A histidine on a short helix marks the binding site on this target, an MmcQ/YjbR family DNA-binding protein from Actinomycetes. Both helices of the starting design, a 66-residue minibinder, lean against it. All structures and outcomes described here are model predictions, untested by experiment.

Target sequence: MINADDVRRIALSLPETAEKEAWNMPTFRVAGKMYITIPDDRTSFAVRCPRHERAELIAAEPEKFWVPPHEASSAWVRVRLAALEDLDELRDILVDSWRQAAPERLADALPGGGAPGDGAGTGKR

Starting binder, the initial baseline: NEAMIRFIRRILRVLQRRAQIYEDIVEASGGEDEEAERIAEQLFTMIQFYQFMLQQAEEELRRQQQ

Predicted starting complex, target first:
């Protein structure tokens, strides 16, 4: 079963990721820029996602992706852990957020590297 | 209780309005305004915290009424 500990483990395996507690929840940052939060309910996490792409993800898979009303102005999306199929899917979601936050000097630090924003046309990989 | 729920909702309204302002600044600057981005990140985590507190307070009220 995929859980919040899996999120933490995979995040900490990504280049220059550090964990920092903010407002009583774990956050993960690459070179100081936040790209994951794990809210206290521990059944979900949030990752960076442009608002337009977020709307498309939610429309396609509402059981997996959502945005609480108070978070709607943000460029973040919530992901339900129970709706994830496997750890490869989890990793793909986390890596996509990492790429959005990572400085350009890290663009080639992961296999299949690309500039931030290469998540255009995001979907299952 | 109901007083706690009203208090948290008021906080969330303030935070959401401020988050909209800073997200608009971040978007208008193309992400180049690093201070606005830090403030937007802080507001985001505060909103997540208070949304969880609201959920807990609403659940407790429902249990007391049953």

The first candidate combines Q42E, F44Y and F52I. Binder Q42 grazes target W23, F44 nestles among target T37, A46, E71, S74 and W76, and F52 lies against target D40 and D41. With these substitutions, predicted engagement is far worse than the baseline's. No reliable pose emerges; the pocket may not accommodate a tyrosine hydroxyl, but the effects cannot be separated.

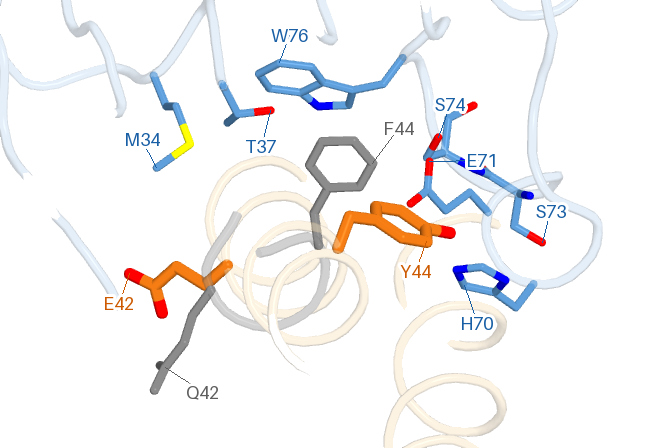
F44Y and Q42E near target T37, E71 and W76, with old side chains gray, new ones orange and target residues blue. Each close-up shows one of several predicted models, with close polar atoms joined by dashes; the discussion ignores those that don't recur across predictions.

Next come Q16N, E37D and F52H. Binder Q16 touches target H70 and bonds to the P69 backbone, E37 meets target K33 and R48, and F52 covers the target's two aspartates. Predicted affinity improves, and this becomes the baseline. N16 hydrogen-bonds to target H70, D37 forms salt bridges with both basic residues, and H52 bonds to target D40. Better polar pairing plausibly explains the joint gain.

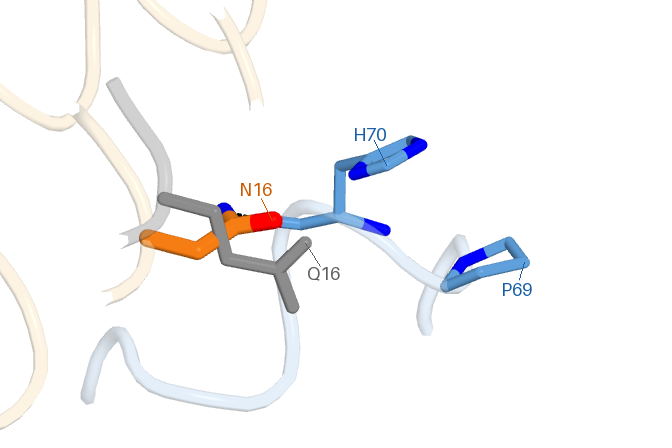
Q16N beside target P69 and H70.

F44H, T45M and Q51S alter the pocket phenylalanine, a threonine against target A22, W23 and M34, and a glutamine bonded to target H70 and E71. Carrying them, the binder is expected to be weaker. H44 retains only target S74 and W76, suggesting that a smaller, polar ring fills the pocket poorly.

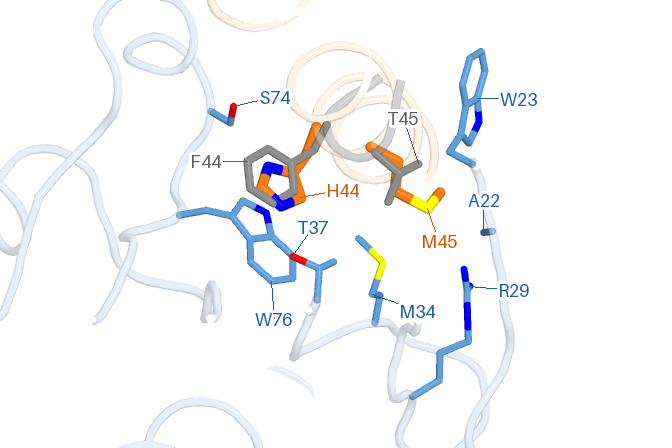
F44H and T45M with target W23, M34, S74 and W76.

A19I enlarges a first-helix alanine that scarcely reaches target S73 and S74, while Q51E charges the glutamine beside target H70 and E71. With both in place, modelled engagement is better, and both are carried forward. I19 rests on the two serines and E51 pairs with target R78, which together may outweigh repulsion from target E71.

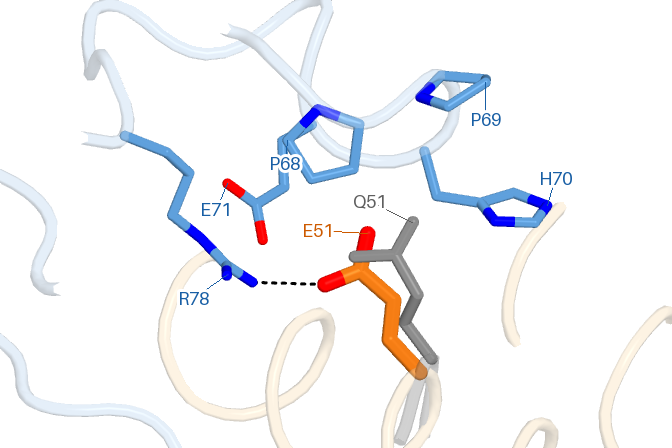
Q51E among target H70, E71 and R78.

D37P and F49Y replace the aspartate bridging target K33 and R48 and a ring lying on target W23. Computed affinity is severely compromised. P37 makes no lasting contact, and Y49 shifts to target M25. Proline, lacking a backbone amide hydrogen, may also disturb the second helix.

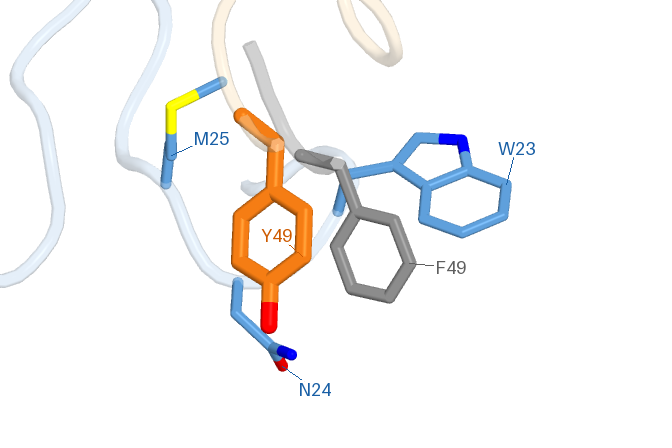
F49Y near target W23, N24 and M25.

Q20T and E23L change a glutamine against target S73 and a glutamate that touches target S74 and bonds to the A75 backbone. The binder is predicted to be far weaker. Both new residues only skim the surface, and binder I19 and D24 lose their contacts, suggesting that this stretch of the first helix loosens.

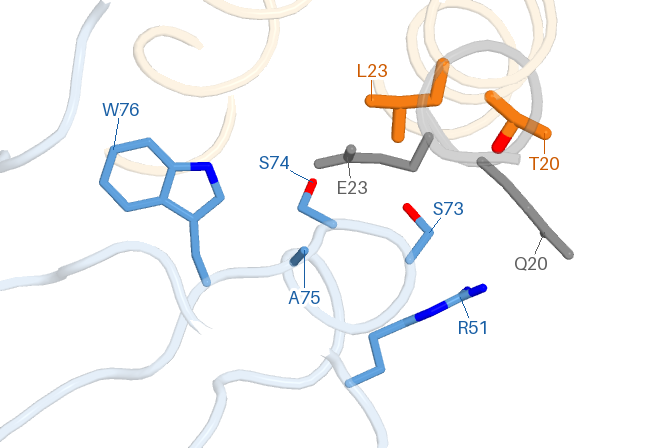
E23L and Q20T facing target S73, S74 and A75.

I47M alters a contact with target H70, and E51R reverses the charge paired with target R78. With these in place, predicted engagement worsens. Methionine keeps the histidine contact. The arginine bridges target D40 and E71 but approaches target R78, and binder F44 loses target T37, so the new salt bridges may come at a cost.

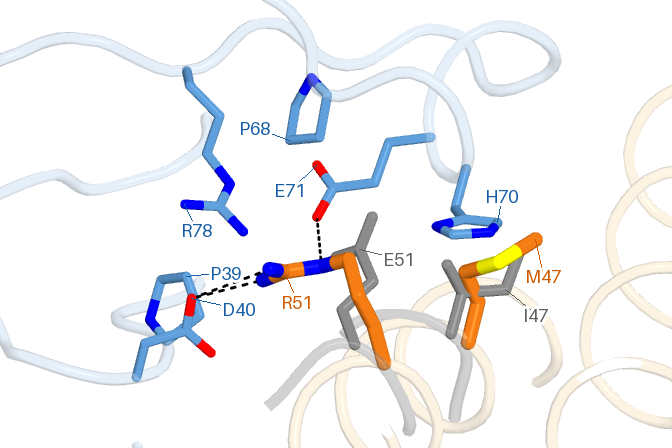
E51R and I47M with target D40, H70, E71 and R78.

The next candidate carries E41K and Q48Y. Binder E41 pairs with target R29 and R48 and bonds to the M34 backbone, while Q48 bonds to target T37 and E71. Modelled affinity falls sharply, and the binder cannot be placed with confidence. Lysine between two arginines is a likely cause, though the bulky tyrosine may contribute.

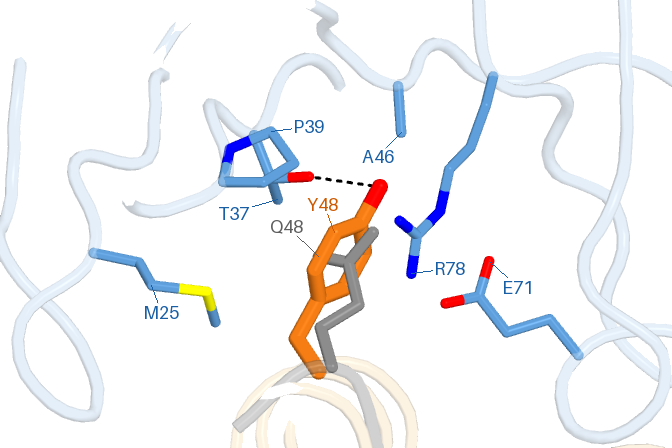
Q48Y among target M25, T37 and E71.

Q20R and E23D revisit the residues facing target S73, S74 and A75. The binder is expected to be weaker than the baseline. R20 gains a hydrogen bond to target S73, while D23 keeps its backbone bond but loses glutamate's packing, perhaps because it is too short.

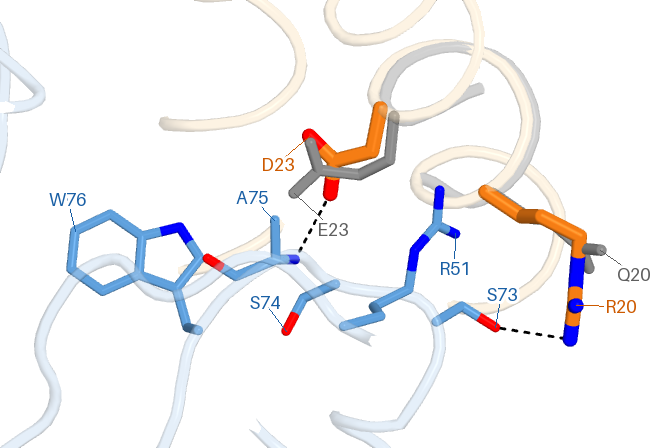
E23D and Q20R beside target S73, S74 and A75.

D24W, F49N and E51D replace the partners of target R51, W23 and R78, respectively. With all three, the target is engaged less well in the model. N49 still touches the target tryptophan, but both salt bridges vanish and D51 remains near target E71, probably leaving repulsion without compensation.

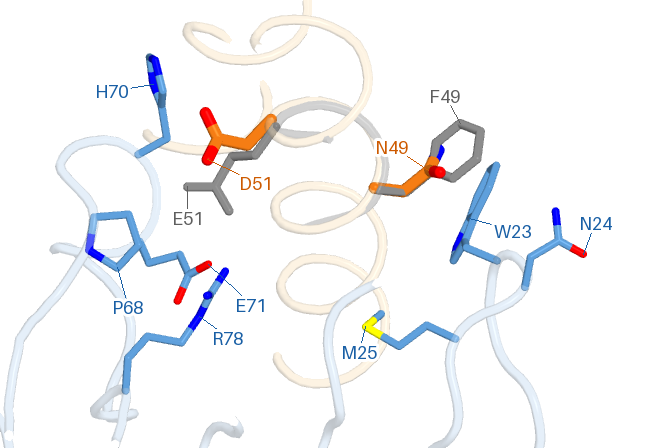
E51D and F49N with target W23, E71 and R78.

N16Q restores glutamine where asparagine bonds to target H70, and D37W removes the charge facing target K33 and R48. Predicted affinity is roughly conserved. Q16 bonds to the target P69 backbone again, and W37 lies across target K33, R48 and A101, so packing may make up for lost ion pairs.

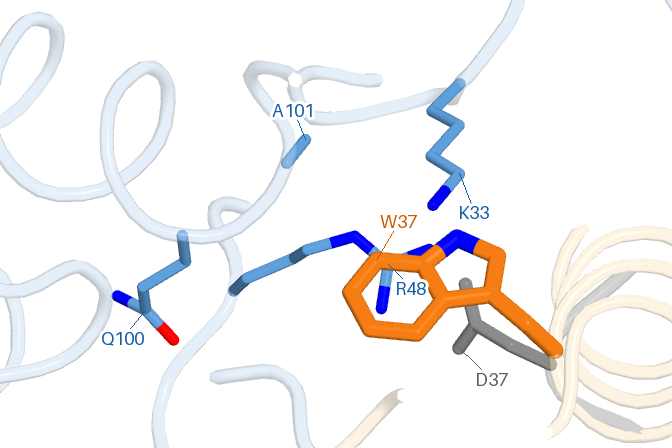
D37W against target K33, R48 and A101.

F7M changes a residue without a stable target partner, and Q48L removes the amide bonded to target T37 and E71. The binder is expected to be about as strong as the baseline. L48 fits against target M25, T37 and E71, suggesting that nonpolar contact can replace those hydrogen bonds.

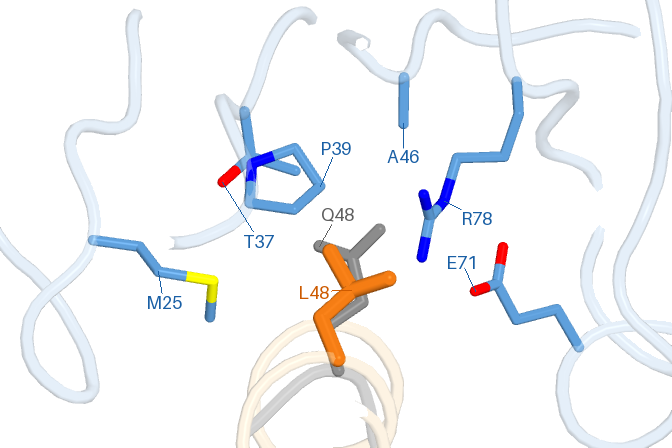
Q48L among target M25, T37 and E71.

L12E charges a leucine touching target H70, while E41F replaces the glutamate held by target R29 and R48. With this pair, computed engagement is much worse, and no dependable pose is found. Both candidates that remove binder E41 thus fare badly, which implicates its carboxylate, although neither isolates it.

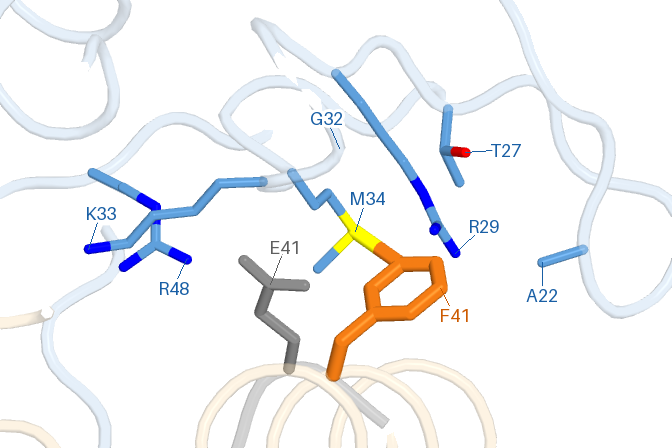
E41F near target R29, M34 and R48.

L12F enlarges the same leucine at target H70, and G31Q alters a loop glycine with no persistent target contact. Predicted affinity declines. F12 still meets the histidine, and binder E51 loses its packing against target E71, but the contacts offer no clear explanation.

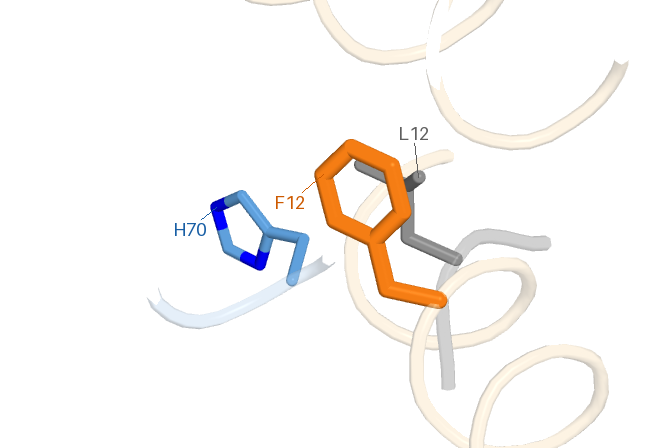
L12F beside target H70.

Q48L and F49Y now appear together, replacing the amide at target T37 and E71 and the ring on target W23. Modelled binding is essentially unchanged. L48 packs as it did earlier and Y49 stays on the tryptophan. This tolerance points to proline as the likelier problem when F49Y accompanied D37P.

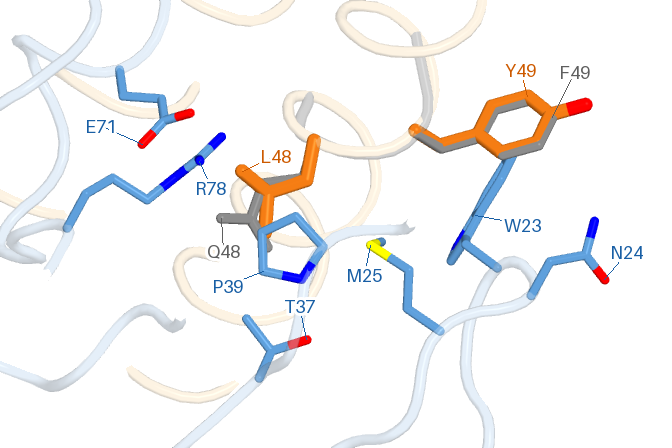
Q48L and F49Y with target W23, M25 and T37.

T45V, I47V and E51Q alter a threonine on target A22 and M34, an isoleucine on target H70, and the partner of target R78. The target is predicted to be engaged about as well, so the baseline stays. The valines add contacts with target W23, M25 and E71, and Q51 bonds to target H70 and E71, plausibly offsetting the lost salt bridge.

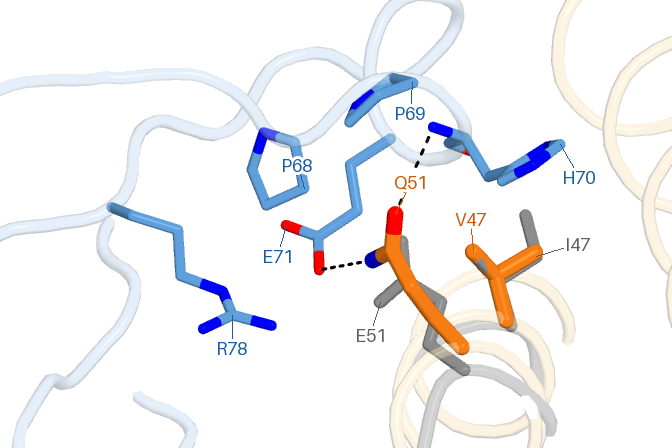
E51Q and I47V near target H70, E71 and R78.

Q20G removes a side chain resting on target S73, and Q55E charges one with no regular partner. Computed affinity improves, and both are kept. Binder N16 gains backbone-mediated hydrogen bonds with target S73, perhaps because glycine allows a closer approach. E55 sits near the like-charged target D41, which suggests no obvious benefit.

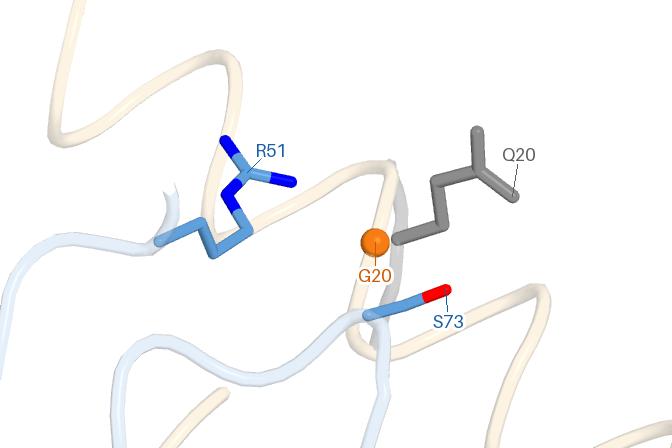
Q20G beside target R51 and S73.

This candidate is the best overall, carrying Q16N, A19I, Q20G, E37D, Q51E, F52H and Q55E. Its interface is modelled confidently, and it is predicted to bind far better than the starting design.

Final binder: NEAMIRFIRRILRVLNRRIGIYEDIVEASGGEDEEADRIAEQLFTMIQFYEHMLEQAEEELRRQQQ

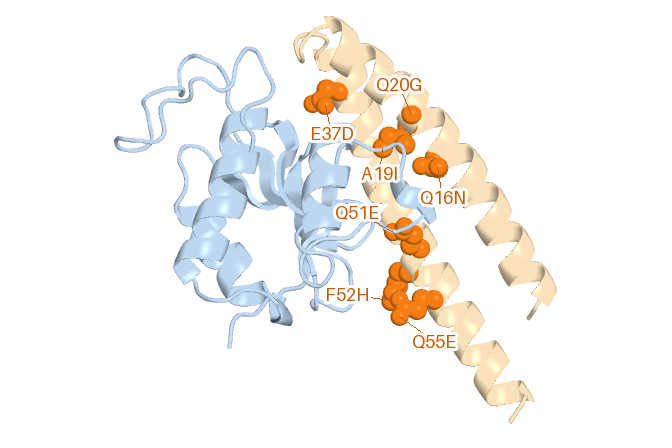
The final complex, with the target pale blue, the binder pale orange and side chains that differ from the start as orange spheres.

The predictions favor a second helix with phenylalanine at position 44, in the pocket beside target W76, and glutamate at 41, between target R29 and R48. Around these, binder position 51 suits glutamate or glutamine, 52 a histidine that bonds to target D40, and 49 an aromatic ring on target W23. Position 48 accepts glutamine or leucine, and 37 aspartate or tryptophan.

On the first helix, the favored set is leucine at 12 and asparagine at 16 against target H70, isoleucine at 19 and glycine at 20 by target S73, glutamate at 23 reaching target A75, and acids at 24 and 27 facing target R51. Since substitutions were always made in groups, these preferences remain inferences. With that caution, the predictions argue against removing the acid at 41, making the ring at 44 more polar, shortening or neutralizing 23, placing arginine or aspartate at 51, or putting proline at 37.